User: The target is a bacterial winged helix-turn-helix domain-containing protein.

Target sequence: MDLTYMEYELLRYFIEHQGRVWSREQLLAKVWGYDYFGGARTVDVHVRRLRAKLGGERASWITTVRSVGYRFG

Starting antibody Fv, numbered sequentially along the heavy (H:) and light (L:) chains: VH: QVQLQESGPGLVKPSETLSVTCTVSGGSISSLSVNWGWIRQPPGKGLEWIGSILLGGLIDYNPSLKSRVTISVDTSKNQFSLKLSSVTAADTAVYYCARIKKLSAGGNRGSSVLAIDHWGQGTLVTVSS VL: DIQMTQSPSTLSASVGDSVTITCRASQSVDSFLAWYQQKPGKAPKLLIYKASSLFSGVPSRFSGSGSGTEFTLTISSLQPDDFATYYCQQVYSLALTFGQGTKLEIK

Co-folded model of the target and the binder:
Amino acid sequence: MDLTYMEYELLRYFIEHQGRVWSREQLLAKVWGYDYFGGARTVDVHVRRLRAKLGGERASWITTVRSVGYRFG
Amino acid sequence: QVQLQESGPGLVKPSETLSVTCTVSGGSISSLSVNWGWIRQPPGKGLEWIGSILLGGLIDYNPSLKSRVTISVDTSKNQFSLKLSSVTAADTAVYYCARIKKLSAGGNRGSSVLAIDHWGQGTLVTVSS
Amino acid sequence: DIQMTQSPSTLSASVGDSVTITCRASQSVDSFLAWYQQKPGKAPKLLIYKASSLFSGVPSRFSGSGSGTEFTLTISSLQPDDFATYYCQQVYSLALTFGQGTKLEIK
């Protein structure tokens, strides 16, 4: 599935914190770090890529919580 | 301290299946904080990644080998294994198991990367008729 | 996949010299690059990760630099123990790829 490191790190963070809803800003700070200069859209791009690479039923492991962010499980 | 030890038959006939097992001591292979991998090196040649076990069970393979390779995990024995089918002389190599760990660079920021911080000693597998 | 190319393939030097080994990636790998040392009959050992961070226990005469597509490993004041083969490796993609190696030989 050829993950990049940041896709791997996002997935790892989600697995470690199952069931919790995270805003894009929270995920950016926790996964990319406090000093990352990219915008919150970075999270959306990586979630899209990660879902595509997980594929099938695994892609549904990451739930979009509309107007809030994302949840694993 | 983690230790990795490869074991398996050192001689395999062409067209058969090569099999190597890595036994891990000093740490659990089920840990989410570490990943595990297989790398091979033909005699006198460079290093080639074969595949990895990520996040306690997600298996990823080198696309060039994917059709012939299977990696499996036995958590009860703290072991992971490599099988490579339909071997030829080109598969003669030293096979290494490895620990792939997240390492921090520059404090508590998101300055981390994966790296292979421990390698097994390697086992030579020769494909010969 | 991401191709890693090292130069030179072989390097001859004397104890006390300073040498530089270059690694080039076929596409940007940001700073997600590691360097390994391998002696004959032994497994590789990690020297440098994240392009420039020294792994625990590695002498300070080893240093790494670069980002994007161009990286260097520098060994200052070569010791007898430093004559070995060196590999770079990208970890930007978890489909890991290595350079072909640079053999550092005693002159």

Reply: Every structure and outcome here reflects a computer model's prediction of the interface, and none comes from a laboratory measurement.

User: What does H:R109Y + L:Y92V do in the first round?

Reply: The pair is predicted to be deleterious, so the start remains the working design. In CDR-H3, H:R109 rests against the target's D35, whereas tyrosine only grazes G33 and D35. Losing a positive charge beside an aspartate may be the cost. In CDR-L3, valine keeps the main-chain hydrogen bond from L:92 to the target's Y5.

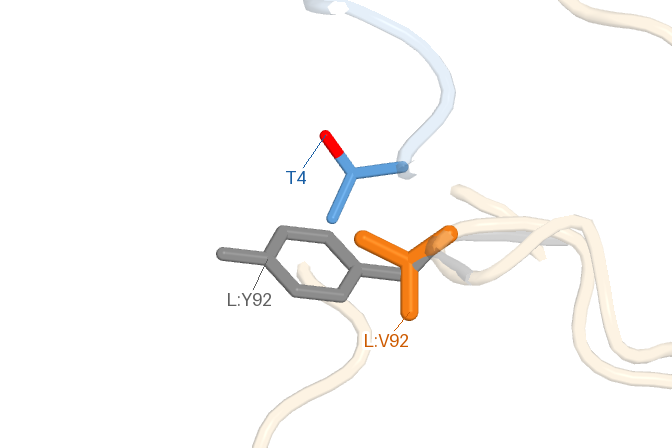
L:Y92V near target T4, with the old side chain in gray, the new one in orange and target residues in blue. These views use one predicted model apiece and draw its polar contacts as dashes; the text counts only contacts that most of the models share.

User: How about H:L32I + L:L94Y?

Reply: This variant is expected to be a much weaker binder. H:L32 in CDR-H1 normally lies against target I15, while L:L94 in CDR-L3 contacts target L3 and Y8 and forms a backbone hydrogen bond with L3. The variant has no reliable modelled placement. Tyrosine may be too bulky there, but either edit could be responsible.

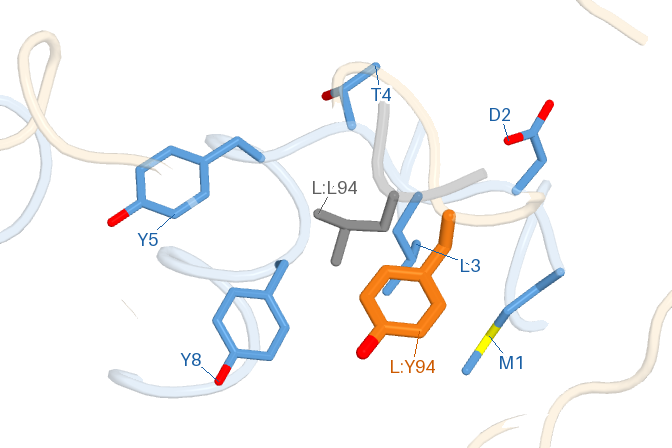
L:L94Y with target M1, D2, L3, T4, Y5 and Y8.

User: Next is H:L58F + H:L114D.

Reply: These edits are predicted to be strongly deleterious, and the model cannot dock the variant with confidence. H:L58 in CDR-H2 touches target M1, and H:L114 in CDR-H3 leans on Y5 and Y8. Aspartate would put a charge against those two rings, a plausible penalty, though the larger phenylalanine could also contribute.

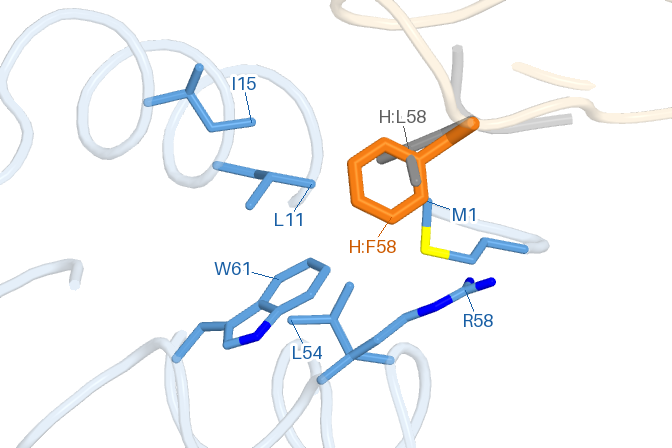
H:L58F among target M1, L11, I15, L54, R58 and W61.

User: And H:N35S + L:Y92M?

Reply: A far weaker binder is expected. H:N35 in CDR-H1 both hydrogen-bonds to target Y8 and nestles against it. The shorter serine keeps only the bond, while H:L54 gains contact with Y8. Methionine preserves the backbone bond from L:92 to Y5. A looser fit around Y8 may matter, but such small changes hardly explain so large a drop.

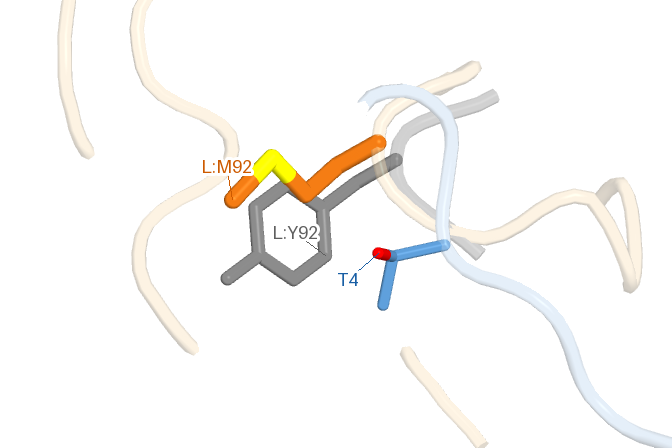
L:Y92M beside target T4.

User: What happens with H:Y61W + H:L114S?

Reply: The combination is predicted to be highly deleterious, with no dependable pose. H:Y61 in CDR-H2 has no consistent target contact, whereas H:L114 covers Y5 and Y8. Both polar replacements for that leucine accompany large losses, which suggests the tyrosines favor a hydrophobic neighbor.

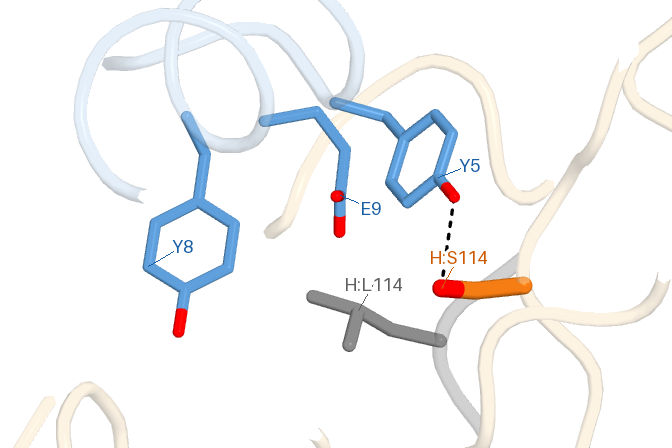
H:L114S with target Y5, Y8 and E9.

User: What about H:L55S + L:S93N?

Reply: This is expected to be a much weaker binder, and its position on the target is uncertain. H:L55 in CDR-H2 sits among Y8, L11, R12 and I15 on one face of a target helix, while L:S93 merely brushes L3 and T4. Serine probably leaves that largely nonpolar patch unfilled.

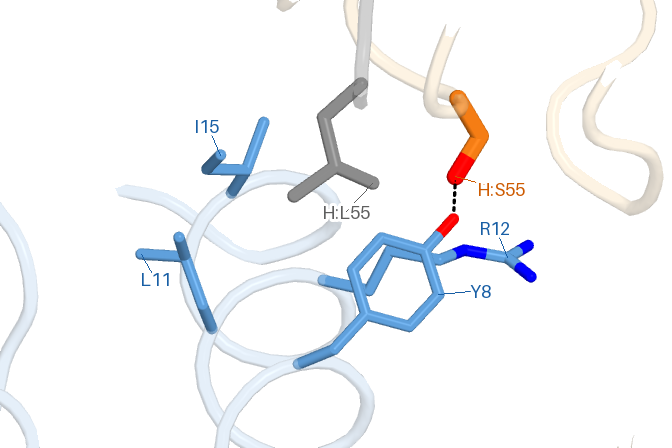
H:L55S facing target Y8, L11, R12 and I15.

User: Suppose the round is H:L55R + L:L94Y.

Reply: The pair is predicted to be severely deleterious, again without a trustworthy pose. Both original leucines contact target Y8. Arginine would bring a positive charge into the nonpolar patch beside R12, but L:L94Y also appears in an earlier large loss, so arginine's share is unknown.

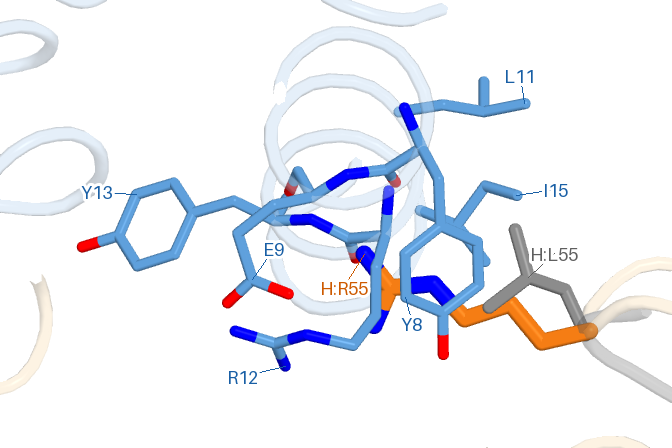
H:L55R laid onto the earlier design's pose, with target Y8, E9, L11, R12, Y13 and I15.

User: How does H:D60I + H:K102R fare?

Reply: It is expected to be a stronger binder and becomes the working design. In CDR-H2, H:D60 touches target M1 and hydrogen-bonds to the backbone of M1 and D2. Isoleucine gives up those bonds but keeps the contact, offering methionine a nonpolar partner. In CDR-H3, arginine retains the lysine's packing and salt bridge with E9 and adds packing on R12, despite their like charges. Either edit could supply the gain.

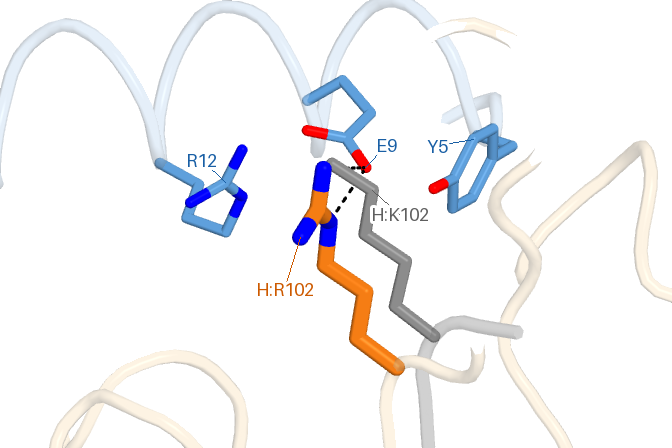
H:K102R with target Y5, E9 and R12.

User: What comes of L:Y92L + L:A95L?

Reply: Together they are predicted to be beneficial, and both join the working design. L:L92 keeps the backbone bond to target Y5. L:A95 only skims D2 and L3, whereas the longer leucine settles against D2. That added contact may outweigh the loss of a backbone hydrogen bond between H:S112 and Y5, though neither edit is tested alone.

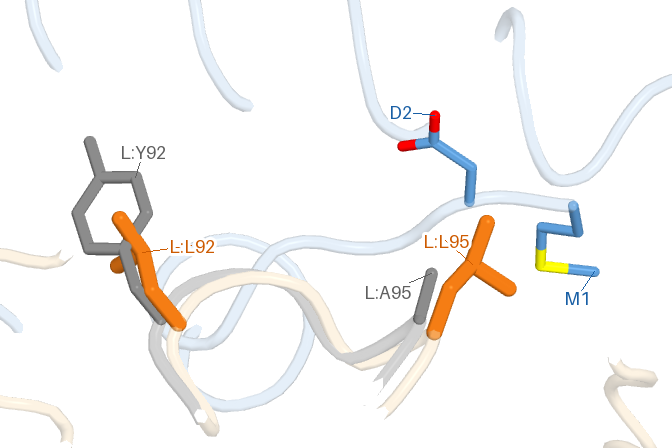
L:Y92L and L:A95L with target M1 and D2.

User: Then H:L55S + H:S112L?

Reply: A much weaker binder is expected, with no convincing docked arrangement. H:S112 in CDR-H3 has only a glancing contact with target Y5 at this stage. H:L55S now accompanies large losses with two different partner edits, strengthening the inference that the helix patch needs leucine's nonpolar bulk.

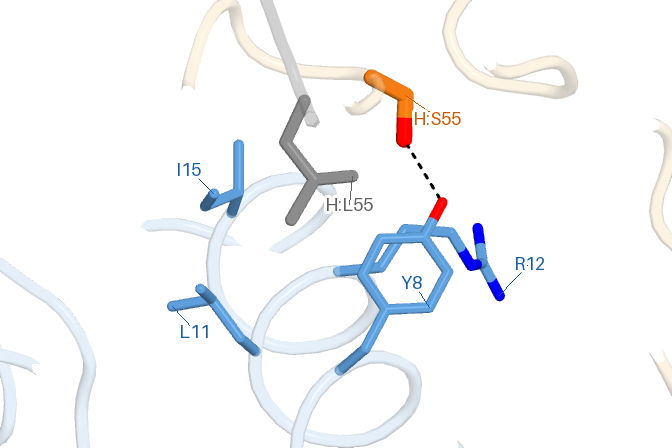
H:L55S against target Y8, L11, R12 and I15.

User: What is the outcome for H:L32F + L:L94A?

Reply: These edits are predicted to be strongly deleterious. Phenylalanine keeps the contact with target I15 and also reaches E16, and H:R109 gains a salt bridge to D35. Alanine at L:94 retains the backbone bond and packing with target L3 but no longer reaches Y8. Uncovering that ring may cost more than the new contacts return.

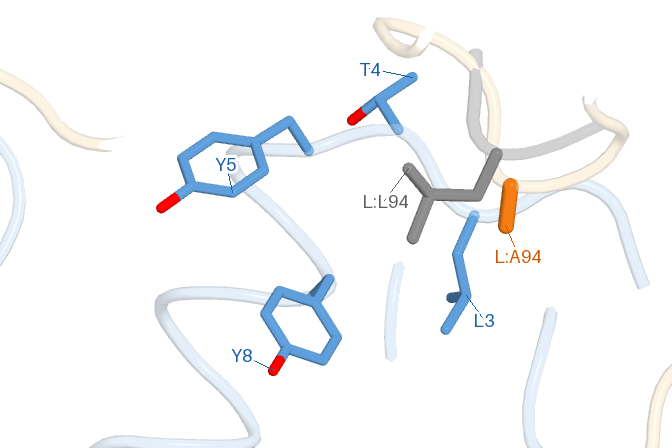
L:L94A with target L3, T4, Y5 and Y8.

User: And H:L55D + H:I60L?

Reply: The result is expected to be a far weaker binder, which the model cannot place reliably. Swapping isoleucine for leucine beside target M1 is chemically mild. Aspartate at H:55 is the likelier cause, since it would set a charge near L11 and I15, even if R12 offers an opposite one.

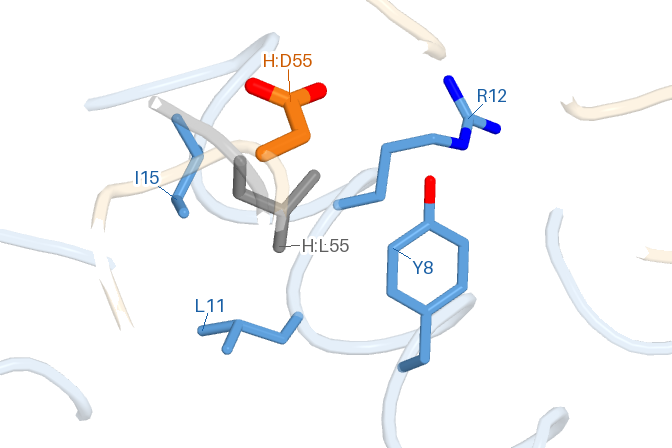
H:L55D laid onto the earlier design's pose, with target Y8, L11, R12 and I15.

User: How about H:R102H + H:S111D?

Reply: This pair is predicted to be deleterious. Histidine hydrogen-bonds to and lies against target Y8 and R12, but loses the arginine's salt bridge to E9. H:R109 takes up a bridge with E9 and touches Y13, and H:L54 meets Y8. Neither residue at H:111 holds a target contact. The drop despite these gains suggests that E9 is better paired from H:102.

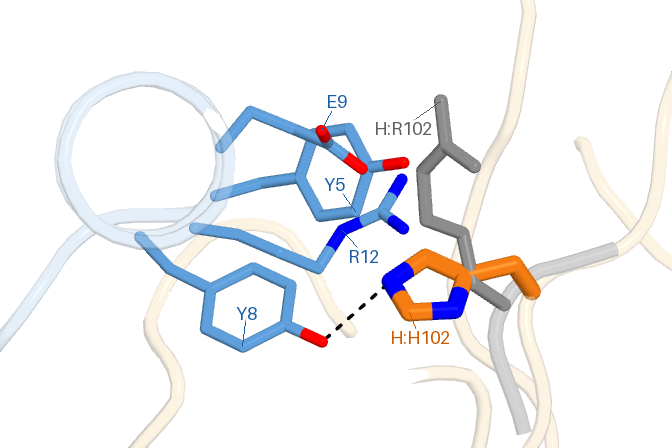
H:R102H with target Y5, Y8, E9 and R12.

User: What does H:G56M + H:R109A do?

Reply: It yields what is expected to be a stronger binder, the new working design. Neither old residue has a stable target contact by this point. Methionine in CDR-H2 reaches the hydrophobic I15 and W61. Alanine rests on Y5 and E9, with backbone hydrogen bonds to Y5 and V31, perhaps because its small size lets CDR-H3 approach closely.

Elsewhere, H:L32 and H:L55 gain backbone bonds to R12 and Y8 respectively, and H:L54 meets Y8. H:L55 loses L11, and H:R102 stops packing on E9 and R12 but keeps its salt bridge. The credit cannot be divided between the edits.

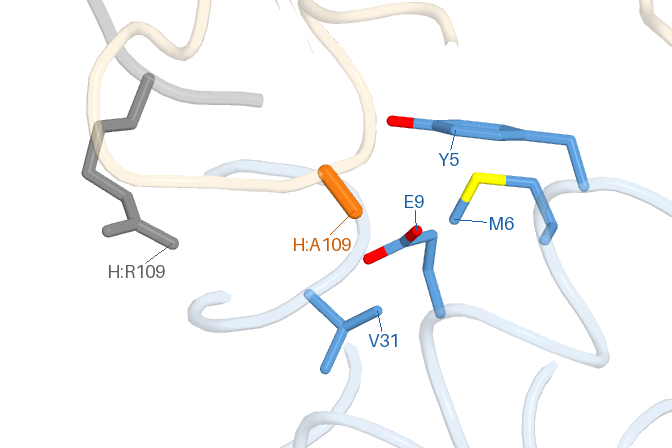
H:R109A with target Y5, M6, E9 and V31, the old binder laid onto the new pose.

User: Next comes H:N108P + L:L94F.

Reply: The combination is predicted to be highly deleterious and leaves the pose unresolved. H:N108 lightly touches the target from K30 to G33, and L:L94 now fits against L3, T4, Y5 and Y8. Proline could distort CDR-H3, or phenylalanine could crowd the leucine's site.

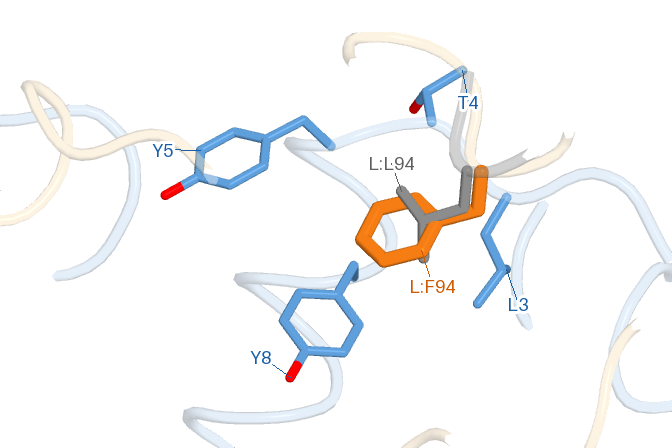
L:L94F beside target L3, T4, Y5 and Y8.

User: And L:F32L + L:L94F?

Reply: This variant is expected to be a much weaker binder. Leucine at L:32 in CDR-L1 still touches target Y5, and L:F94 keeps its predecessor's contacts. The heavy chain, however, loses the backbone bonds from H:L32 and H:L55 and the contact between H:L54 and Y8, while gaining packing on L3, E9 and L11. The larger ring may shift the fit, but the contacts do not clearly explain the size of the loss.

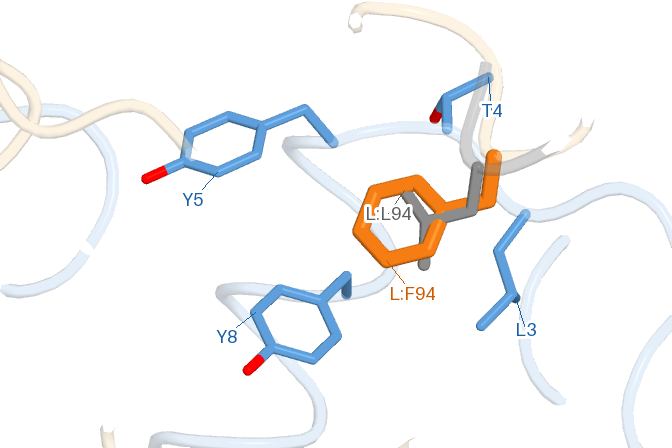
L:L94F amid target L3, T4, Y5 and Y8.

User: Which design is best overall, and what does this target want?

Reply: The best carries H:G56M + H:D60I + H:K102R + H:R109A + L:Y92L + L:A95L. It has a confidently modelled interface and is expected to be a much stronger binder than the start.

Its sequence is: VH: QVQLQESGPGLVKPSETLSVTCTVSGGSISSLSVNWGWIRQPPGKGLEWIGSILLMGLIIYNPSLKSRVTISVDTSKNQFSLKLSSVTAADTAVYYCARIKRLSAGGNAGSSVLAIDHWGQGTLVTVSS VL: DIQMTQSPSTLSASVGDSVTITCRASQSVDSFLAWYQQKPGKAPKLLIYKASSLFSGVPSRFSGSGSGTEFTLTISSLQPDDFATYYCQQVLSLLLTFGQGTKLEIK

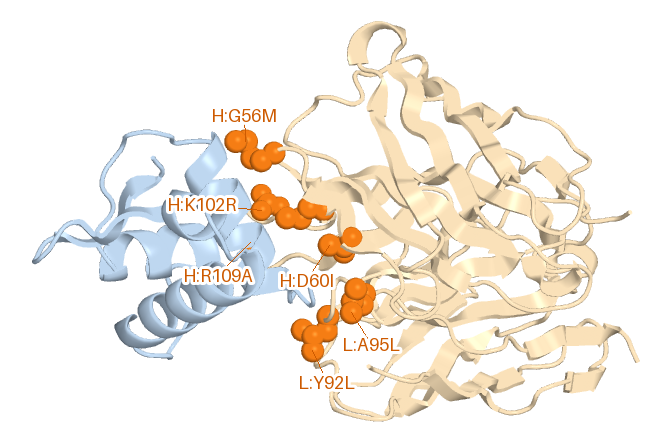
The whole final complex, with the target in pale blue, the binder in pale orange and side chains that differ from the start as orange spheres.

The predictions favor close, mostly nonpolar packing around the target's Y5 and Y8. Leucines at H:55, L:94 and H:114 appear central, supported by H:N35 on Y8 and L:F32 on Y5. Hydrophobic side chains extend the interface, with H:M56 on I15 and W61, H:L58 on target L54, R58 and W61, H:I60 on M1, and L:L95 on D2. The favored design also has arginine at H:102 to pair with E9, a small residue at H:109 near Y5 and V31, and backbone bonds from CDR-L3 to target L3 and Y5.

Because every edit comes in a pair, single-position preferences remain inferences. With that limit, the predictions argue against polar or charged residues at H:55 and H:114, against shrinking L:L94 or making it aromatic, and against giving up the positive charge at H:102.